Researcher: The target is a thioredoxin family protein from the Terrabacteria group: MKKLMLGLAGVFALSGAFAQDTMMKSGYVEYSQKAFDSAVKMKRVLFFAASWCPSCRGADKDINSKLKTIPENLVIFKTDYDSQTALKTKYGITSQHTFVYVDAKGAALKKWSGGGLAEIVKAVDSMK

The starting antibody Fv, numbered sequentially along each chain, is: VH: EVQLQQSGPELVKPGASVKISCKASGYTFTDYAMHWVKQSHGKSLEWVGYTLAKYDITGYNQKFKSKATLTLDNSSRTAYMELRSLTSEDSAVYYCVRFDDSNSYKGFDYWGQGTTLTVSS VL: DIKMTQSPSSMYASLGERVTITCKASQGVSSVVSWFQQKPGKSPKTLIYRTSNLADGVPSRFSGSGSGQDYSLTISSLEYEDMGIYYCLQISGDTLTFGAGTKLELK

Predicted complex (target, then binder):
Amino acid sequence: MKKLMLGLAGVFALSGAFAQDTMMKSGYVEYSQKAFDSAVKMKRVLFFAASWCPSCRGADKDINSKLKTIPENLVIFKTDYDSQTALKTKYGITSQHTFVYVDAKGAALKKWSGGGLAEIVKAVDSMK
Amino acid sequence: EVQLQQSGPELVKPGASVKISCKASGYTFTDYAMHWVKQSHGKSLEWVGYTLAKYDITGYNQKFKSKATLTLDNSSRTAYMELRSLTSEDSAVYYCVRFDDSNSYKGFDYWGQGTTLTVSS
Amino acid sequence: DIKMTQSPSSMYASLGERVTITCKASQGVSSVVSWFQQKPGKSPKTLIYRTSNLADGVPSRFSGSGSGQDYSLTISSLEYEDMGIYYCLQISGDTLTFGAGTKLELK
Repeated sequence: MKKLMLGLAGVFALSGAFAQDTMMKSGYVEYSQKAFDSAVKMKRVLFFAASWCPSCRGADKDINSKLKTIPENLVIFKTDYDSQTALKTKYGITSQHTFVYVDAKGAALKKWSGGGLAEIVKAVDSMK
Repeated sequence: EVQLQQSGPELVKPGASVKISCKASGYTFTDYAMHWVKQSHGKSLEWVGYTLAKYDITGYNQKFKSKATLTLDNSSRTAYMELRSLTSEDSAVYYCVRFDDSNSYKGFDYWGQGTTLTVSS
Repeated sequence: DIKMTQSPSSMYASLGERVTITCKASQGVSSVVSWFQQKPGKSPKTLIYRTSNLADGVPSRFSGSGSGQDYSLTISSLEYEDMGIYYCLQISGDTLTFGAGTKLELK
């Protein structure tokens, strides 16, 4: 006799979301408010990339080809330039392929355009 | 001044391949994507793909992935499009066009003069 | 696949007339829409980029507008040199789609 089992699925979904947040590590991930806030103890860089931008795709390829070289305390957030209107307003973002390094409170420490992983690491290191 | 100078007209047999060139001048070649556009019957425009030297990337319209090969030579500031297994449907004018995705972002801003390809038996 | 439906396919207009050409995307696109003019025997020429920005050397009688799915090119007062074929282009991700063109002819 099979019992109804669908009622328990919702409880486990909450556990999955919590586990994801507590396992945040260095890397290159899609921006979300939740992931960004979970990485508050990390160095956080926003990468404002547009899908229609060949140079943005070039930087994306560069970072993805060098994932293992990302410093242990750095998380890079691929941030959609077209849809992230609030973030663009907050950080004064007026063009694609723009990066923002933020402090623990989310205030901008440095903002620059162009380049890939090497420029990100250089920018983060220069602020120490 | 930015200039894009394409190779001359081509008359080829079905089944052959052809390589069309686009020589760029007046700007830093590696900083801008070079796109290719096909114009059929004097009107219909189709995007073929692009190359961007700075990041060593190439992108294709899926429709053209099996037809076209896009390459470049940084030392001569020249972009190339090779079209293979030619049929009469490949007869068209082909344009190279520079894509500006810098801060000013102007999109397609400079066009080559076009290369007429005629595929006939 | 994003389709750009350009209207009209052709039109006749008189000198000094206000002319409007439209492109409708099959779904919402970013405001990275461009307009081109092609005169007989010539390469396309960029008129408008990023929906409403006038390209260098383009007369101020040309303007562009739009958002989401609906985009337009306007010539405020038609001049003889404006005859030709006009195209829109949308760019979303790896999808670059031209409209079918509008042939503008003098009445």

Modeller: Every structure and binding outcome here comes from a prediction model, with nothing measured.

Researcher: Heavy Tyr55, in CDR-H2, lies against the target's helical residues Ser55, Gly58 and Ala59. What does Tyr55Leu do?

Modeller: It ranks far worse than the starting design, and no reliable binding pose emerges. Leucine probably cannot replace the broad aromatic face covering these small residues.

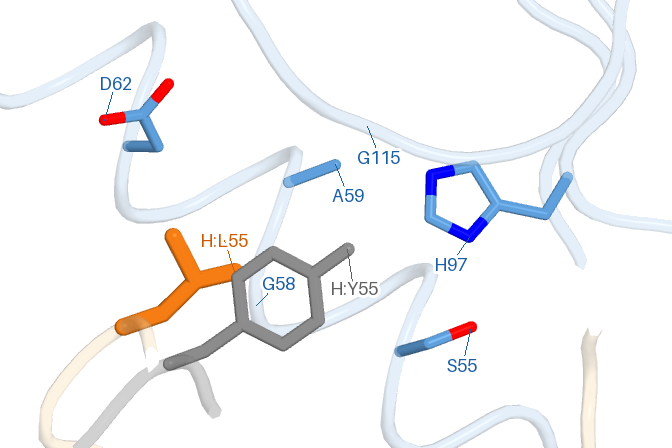
Heavy Tyr55Leu near target Ser55, Gly58 and Ala59, with the old side chain gray, the new one orange and target residues blue. In every panel, a dashed line is a polar contact in that particular model; the text follows the consensus of the predictions, so the two can differ.

Researcher: Light Gly93, in CDR-L3, makes a backbone hydrogen bond to target Ser51. What about Gly93Phe?

Modeller: It scores below the start. The ring only grazes target Ser51, Trp52 and Asp82, while heavy Ser102 and Asn103 lose their hydrogen bonds to target Gln96 and Ser95. Added bulk may shift how the antibody sits.

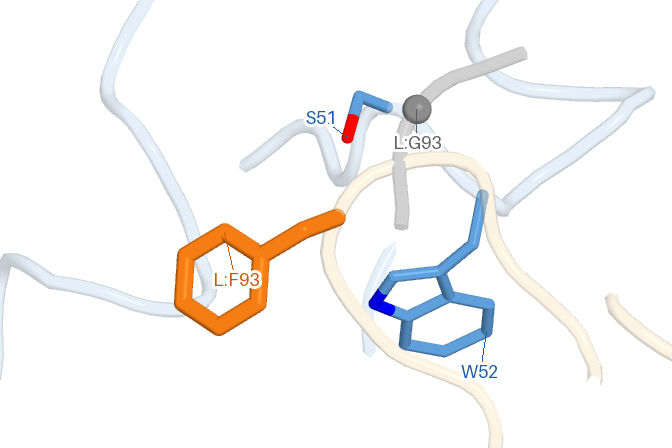
Light Gly93Phe beside target Ser51 and Trp52.

Researcher: How does heavy Leu52Phe + light Val29Ile + light Ser31Gly fare? Leu52 rests on target Pro54, and neither light residue has a steady contact.

Modeller: Predicted binding is weaker than at the start. Phe52 reaches target Ser55 as well as Pro54, but heavy Asp101 loses contact with target Cys53. Crowding is plausible, though no single substitution can be blamed.

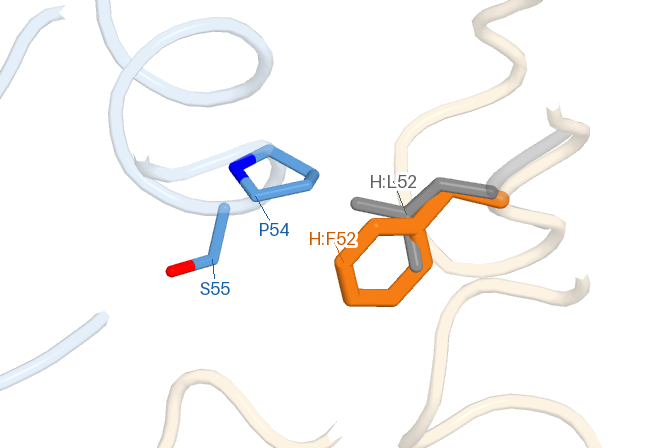
Heavy Leu52Phe beside target Pro54 and Ser55.

Researcher: Heavy Asn103, in CDR-H3, touches and hydrogen-bonds to target Ser95. What happens with Asn103His?

Modeller: It is predicted to be tolerated, ranking level with the start, which remains the current lead. Histidine merely brushes target Ser95 and Ser113, so the hydrogen bond seems dispensable.

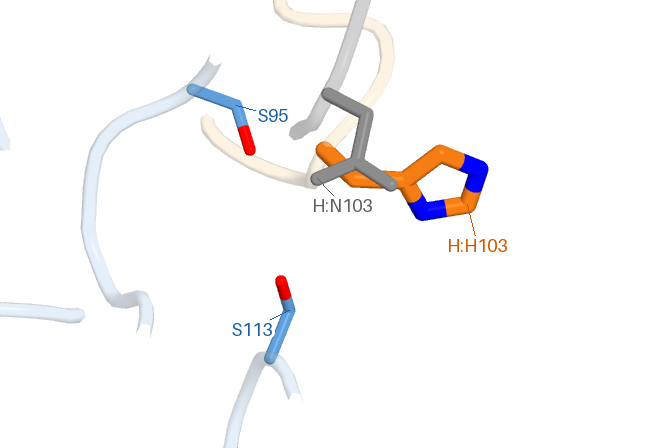
Heavy Asn103His near target Ser95 and Ser113.

Researcher: Consider heavy Ile57Leu + light Ser30Thr + light Asp94Glu. Ile57 sits against target Arg57, Gly58 and Lys61, Ser30 skims target Trp52 and Asp82, and Asp94 forms a salt bridge with target Arg57.

Modeller: This mutant ranks better and becomes the current lead. Leu57 keeps target Arg57 and Gly58, Thr30 settles against target Asp82, and Glu94 lies along target Arg57 while retaining the salt bridge. Heavy Tyr55 gains a backbone hydrogen bond to target Lys61 but leaves target Ser55, and light Gly93 loses its bond to target Ser51. The slightly larger light-chain residues may fit more closely, but the credit belongs to the combination.

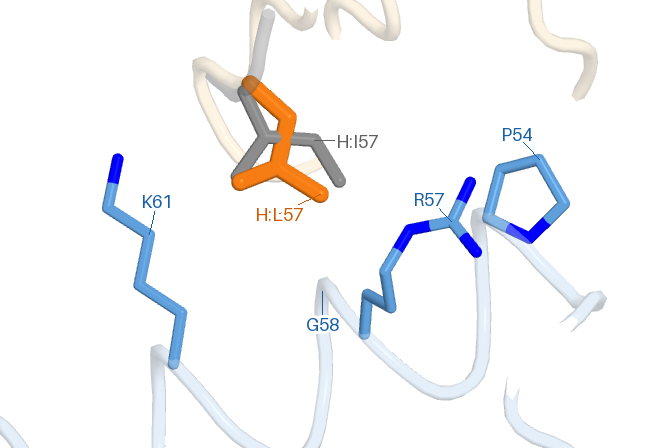
Heavy Ile57Leu near target Arg57, Gly58 and Lys61.

Researcher: Heavy Tyr55 now contacts target Gly58 and Ala59, with that backbone bond to Lys61. What does Tyr55Trp do?

Modeller: The predicted effect is positive, and the substitution is carried forward. Tryptophan preserves those contacts and extends to target Asp62 and Gly115, although heavy Tyr50 loses its packing against target Pro54. Glycine and alanine leave the helix surface exposed, which probably suits a larger flat ring.

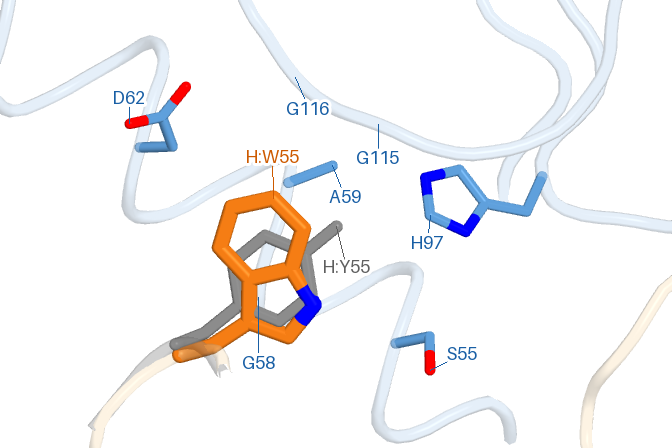
Heavy Tyr55Trp near target Gly58, Ala59, Asp62 and Gly115.

Researcher: In the current lead, light Gly93 only brushes target Ser51, Trp52 and Arg57. How does Gly93Tyr compare?

Modeller: It scores far below the lead. Tyrosine contacts target Ser51 and restores the backbone hydrogen bond there, so the contacts do not explain the drop. The loop may need a backbone shape that glycine adopts more easily.

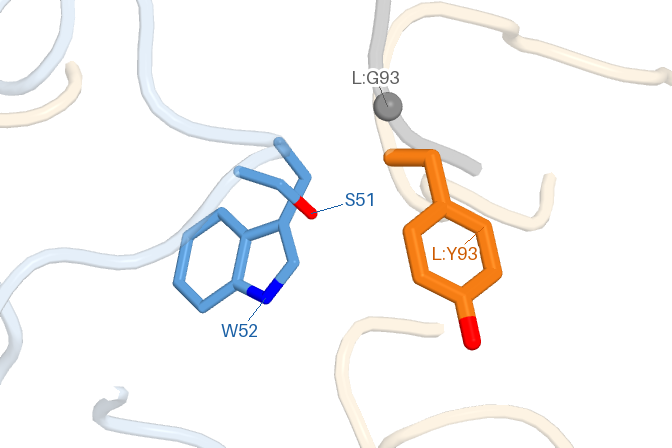
Light Gly93Tyr beside target Ser51 and Trp52.

Researcher: Heavy Leu57 rests against target Arg57 and Gly58. What about Leu57Trp?

Modeller: It is predicted to be severely damaging. The complex has no dependable pose, so I can only infer that tryptophan is too bulky for this spot beside the helix.

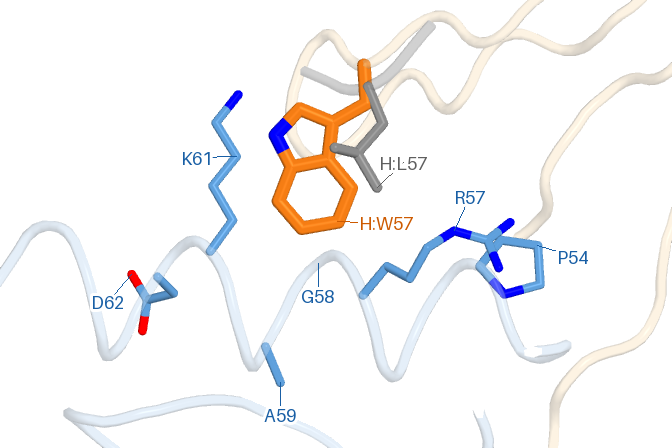
Heavy Leu57Trp laid onto the earlier design's pose, near target Arg57, Gly58 and Lys61.

Researcher: And heavy Leu57Arg + heavy Ser102Tyr + light Thr30Val? Leu57 has those same contacts, the Ser102 backbone hydrogen-bonds to target Gln96, and Thr30 meets target Asp82.

Modeller: That ranks far worse than the current lead, with no trustworthy pose. An arginine near target Arg57 and Lys61 could be repelled by their positive charges, but either of the other substitutions might be responsible.

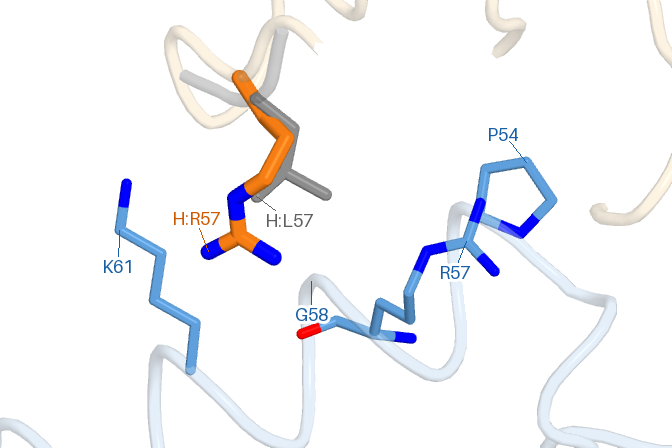
Heavy Leu57Arg laid onto the earlier design's pose, near target Arg57 and Lys61.

Researcher: Heavy Phe99, in CDR-H3, lies against target Pro54. What comes of Phe99Glu?

Modeller: Predicted binding is stronger, and Glu99 joins the current lead. It still touches Pro54 and gains no new partner, leaving the improvement unexplained by contacts. An aromatic ring is apparently unnecessary here.

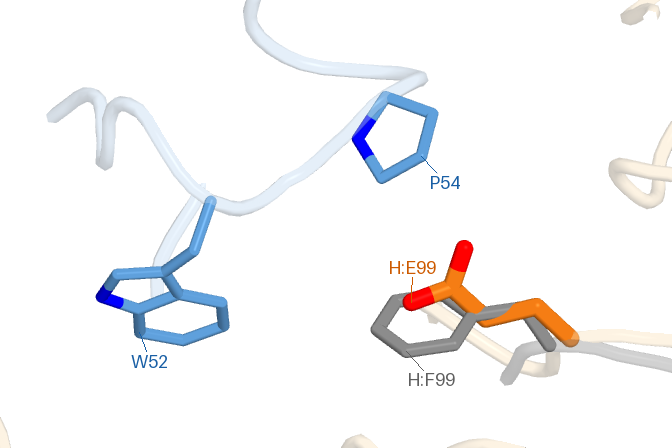
Heavy Phe99Glu near target Trp52 and Pro54.

Researcher: Light Glu94 both packs against target Arg57 and pairs with its charge. What if Glu94Asp restores the original residue?

Modeller: The ranking is about the same, and the lead keeps Glu94. The shorter aspartate still touches Arg57 but lacks the salt bridge, suggesting that the bridge adds little in this setting.

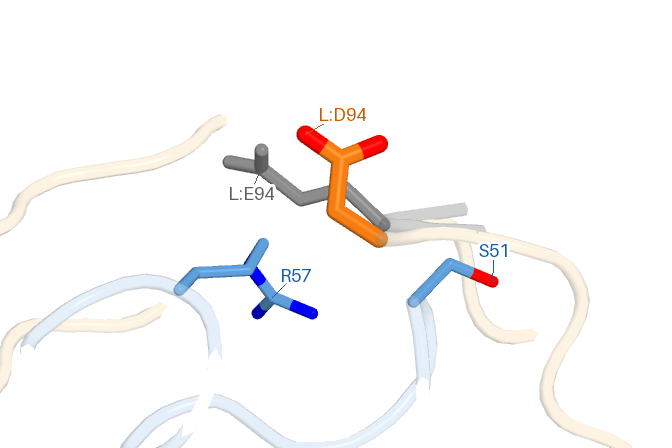
Light Glu94Asp near target Ser51 and Arg57.

Researcher: Take heavy Leu52Trp + heavy Asp101Tyr + light Val32Tyr. Leu52 contacts target Pro54, and Val32 contacts target Trp52. Asp101 fits against target Cys53, Pro54 and Ser55, hydrogen-bonding to Ser55 and Gln96.

Modeller: The predicted effect is strongly negative, and the antibody finds no convincing placement. Large aromatics may overfill the center of the site, and tyrosine may disrupt the aspartate's hydrogen bonds, but these effects cannot be separated.

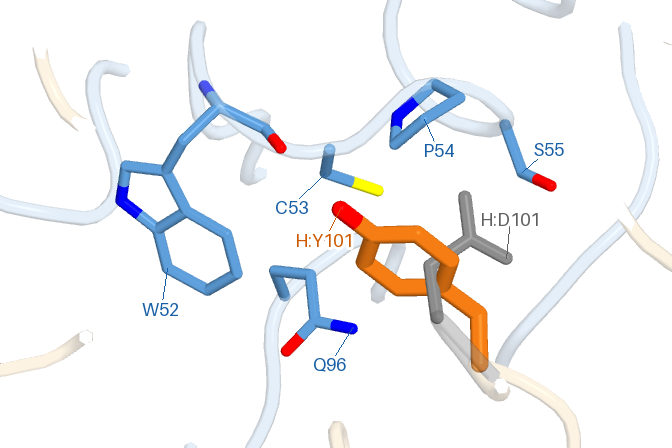
Heavy Asp101Tyr laid onto the earlier design's pose, near target Cys53, Pro54, Ser55 and Gln96.

Researcher: Heavy Asp56 holds target Lys61 through a backbone hydrogen bond and a salt bridge. How does Asp56Asn fare?

Modeller: Predicted binding is essentially unchanged, so Asp56 stays. Neutral asparagine gives up the salt bridge and keeps the backbone bond. The charge pair probably contributes little, as is common where water competes for charged groups.

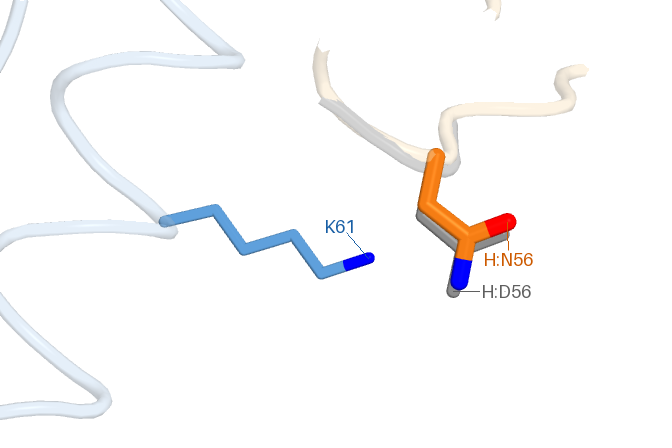
Heavy Asp56Asn beside target Lys61.

Researcher: What about light Gly93Val, where the glycine still skims target Ser51, Trp52 and Arg57?

Modeller: It ranks far worse than the current lead. Valine makes only glancing contact with target Trp52. Heavy Asp101 loses its packing against target Cys53 and Ser55, and heavy Asp56 its salt bridge to target Lys61. Even a medium-sized side chain seems to disturb the fit.

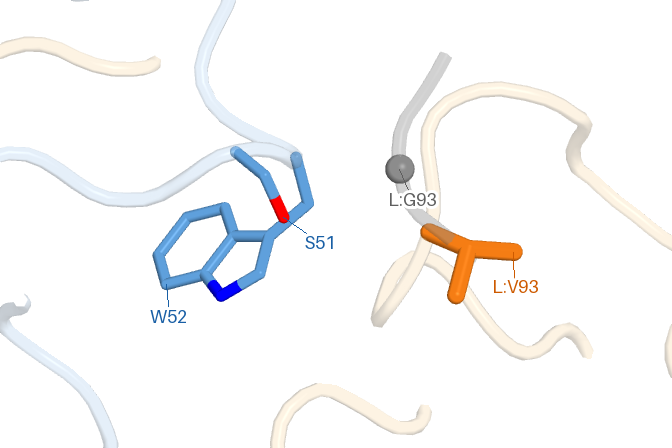
Light Gly93Val beside target Ser51 and Trp52.

Researcher: How about heavy Trp55Phe + light Thr30Ser + light Gly93Phe? Trp55 covers target Ser55, Gly58, Ala59, Asp62 and Gly115, with a backbone bond to Lys61. Thr30 meets target Trp52 and Asp82, and Gly93 has the same faint contacts.

Modeller: This mutant scores far below the current lead. Phe55 gains target His97 but loses Ser55 and the Lys61 bond, Ser30 only grazes its partners, and Phe93 has no steady contact. Heavy Asp56 loses its salt bridge, light Glu94 stops packing against target Arg57, and heavy Asp101 trades its backbone bond to target Gln96 for another hydrogen bond to that residue. Gly93Phe is a likely contributor, being unfavorable alone in the starting design, but the others may add to the loss.

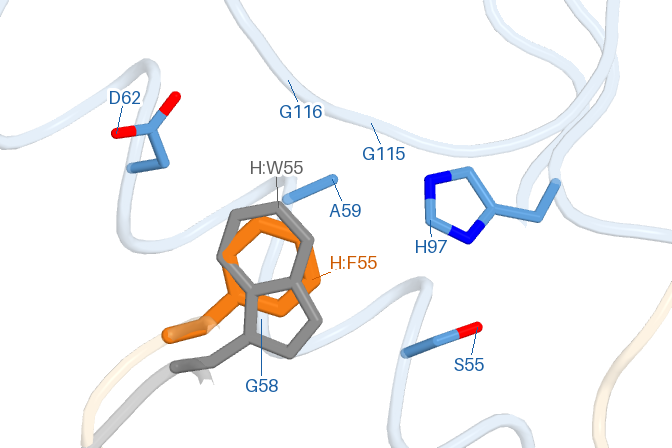
Heavy Trp55Phe near target Gly58, Ala59, Asp62, His97 and Gly115.

Researcher: Heavy Asp101 lies against target Cys53, Pro54 and Ser55. It hydrogen-bonds to that serine's backbone and side chain, and through its own backbone to target Gln96. What does Asp101Ser do?

Modeller: Predicted binding is weaker than for the current lead. Serine scarcely reaches target Ser55 and Gln96, and the hydrogen bonds disappear. Aspartate's length and carboxylate probably suit the start of this helix, where backbone amides are free to donate hydrogen bonds.

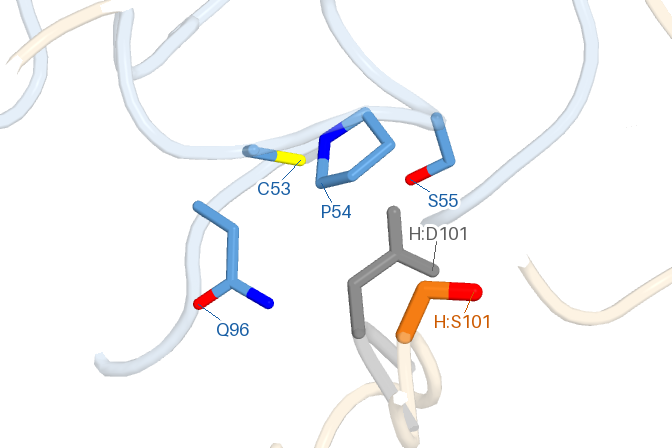
Heavy Asp101Ser near target Cys53, Pro54, Ser55 and Gln96.

Researcher: Which design is best overall?

Modeller: The one carrying heavy Tyr55Trp + Ile57Leu + Phe99Glu and light Ser30Thr + Asp94Glu. It ranks far better than the start, with a confidently predicted interface: VH: EVQLQQSGPELVKPGASVKISCKASGYTFTDYAMHWVKQSHGKSLEWVGYTLAKWDLTGYNQKFKSKATLTLDNSSRTAYMELRSLTSEDSAVYYCVREDDSNSYKGFDYWGQGTTLTVSS VL: DIKMTQSPSSMYASLGERVTITCKASQGVTSVVSWFQQKPGKSPKTLIYRTSNLADGVPSRFSGSGSGQDYSLTISSLEYEDMGIYYCLQISGETLTFGAGTKLELK

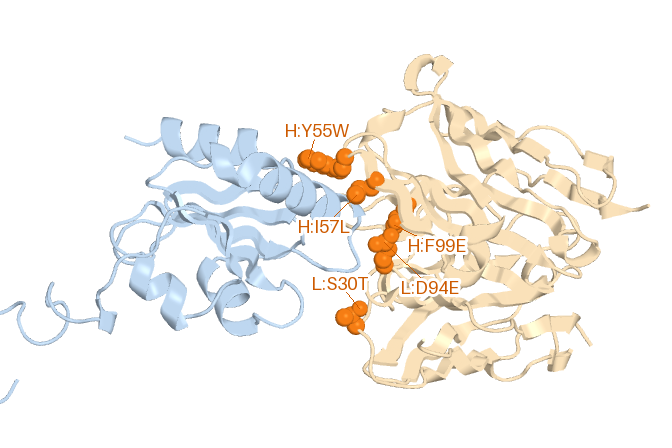
The final complex, with the target pale blue, the binder pale orange and side chains that differ from the start as orange spheres.

Researcher: What does this target want from a binder?

Modeller: The predictions favor a close fit around target Trp52 and Pro54. Heavy Tyr105 and light Thr30, Val32 and Ile91 surround the tryptophan, while heavy Ala33, Tyr50, Leu52 and Glu99 meet the proline, with glutamate preferred over phenylalanine at 99. They also favor aspartate at heavy 101 to hydrogen-bond with target Ser55, a broad aromatic at heavy 55 over target Gly58 and Ala59, and a medium aliphatic residue at heavy 57. Either acidic residue serves at light 94, and the charge at heavy 56 and hydrogen bond at heavy 103 appear optional.

They favor keeping glycine at light 93, and disfavor leucine at heavy 55, tryptophan at heavy 57 and serine at heavy 101. Aromatics at heavy 52 and arginine at heavy 57 also look unpromising, though that evidence comes only from combined substitutions.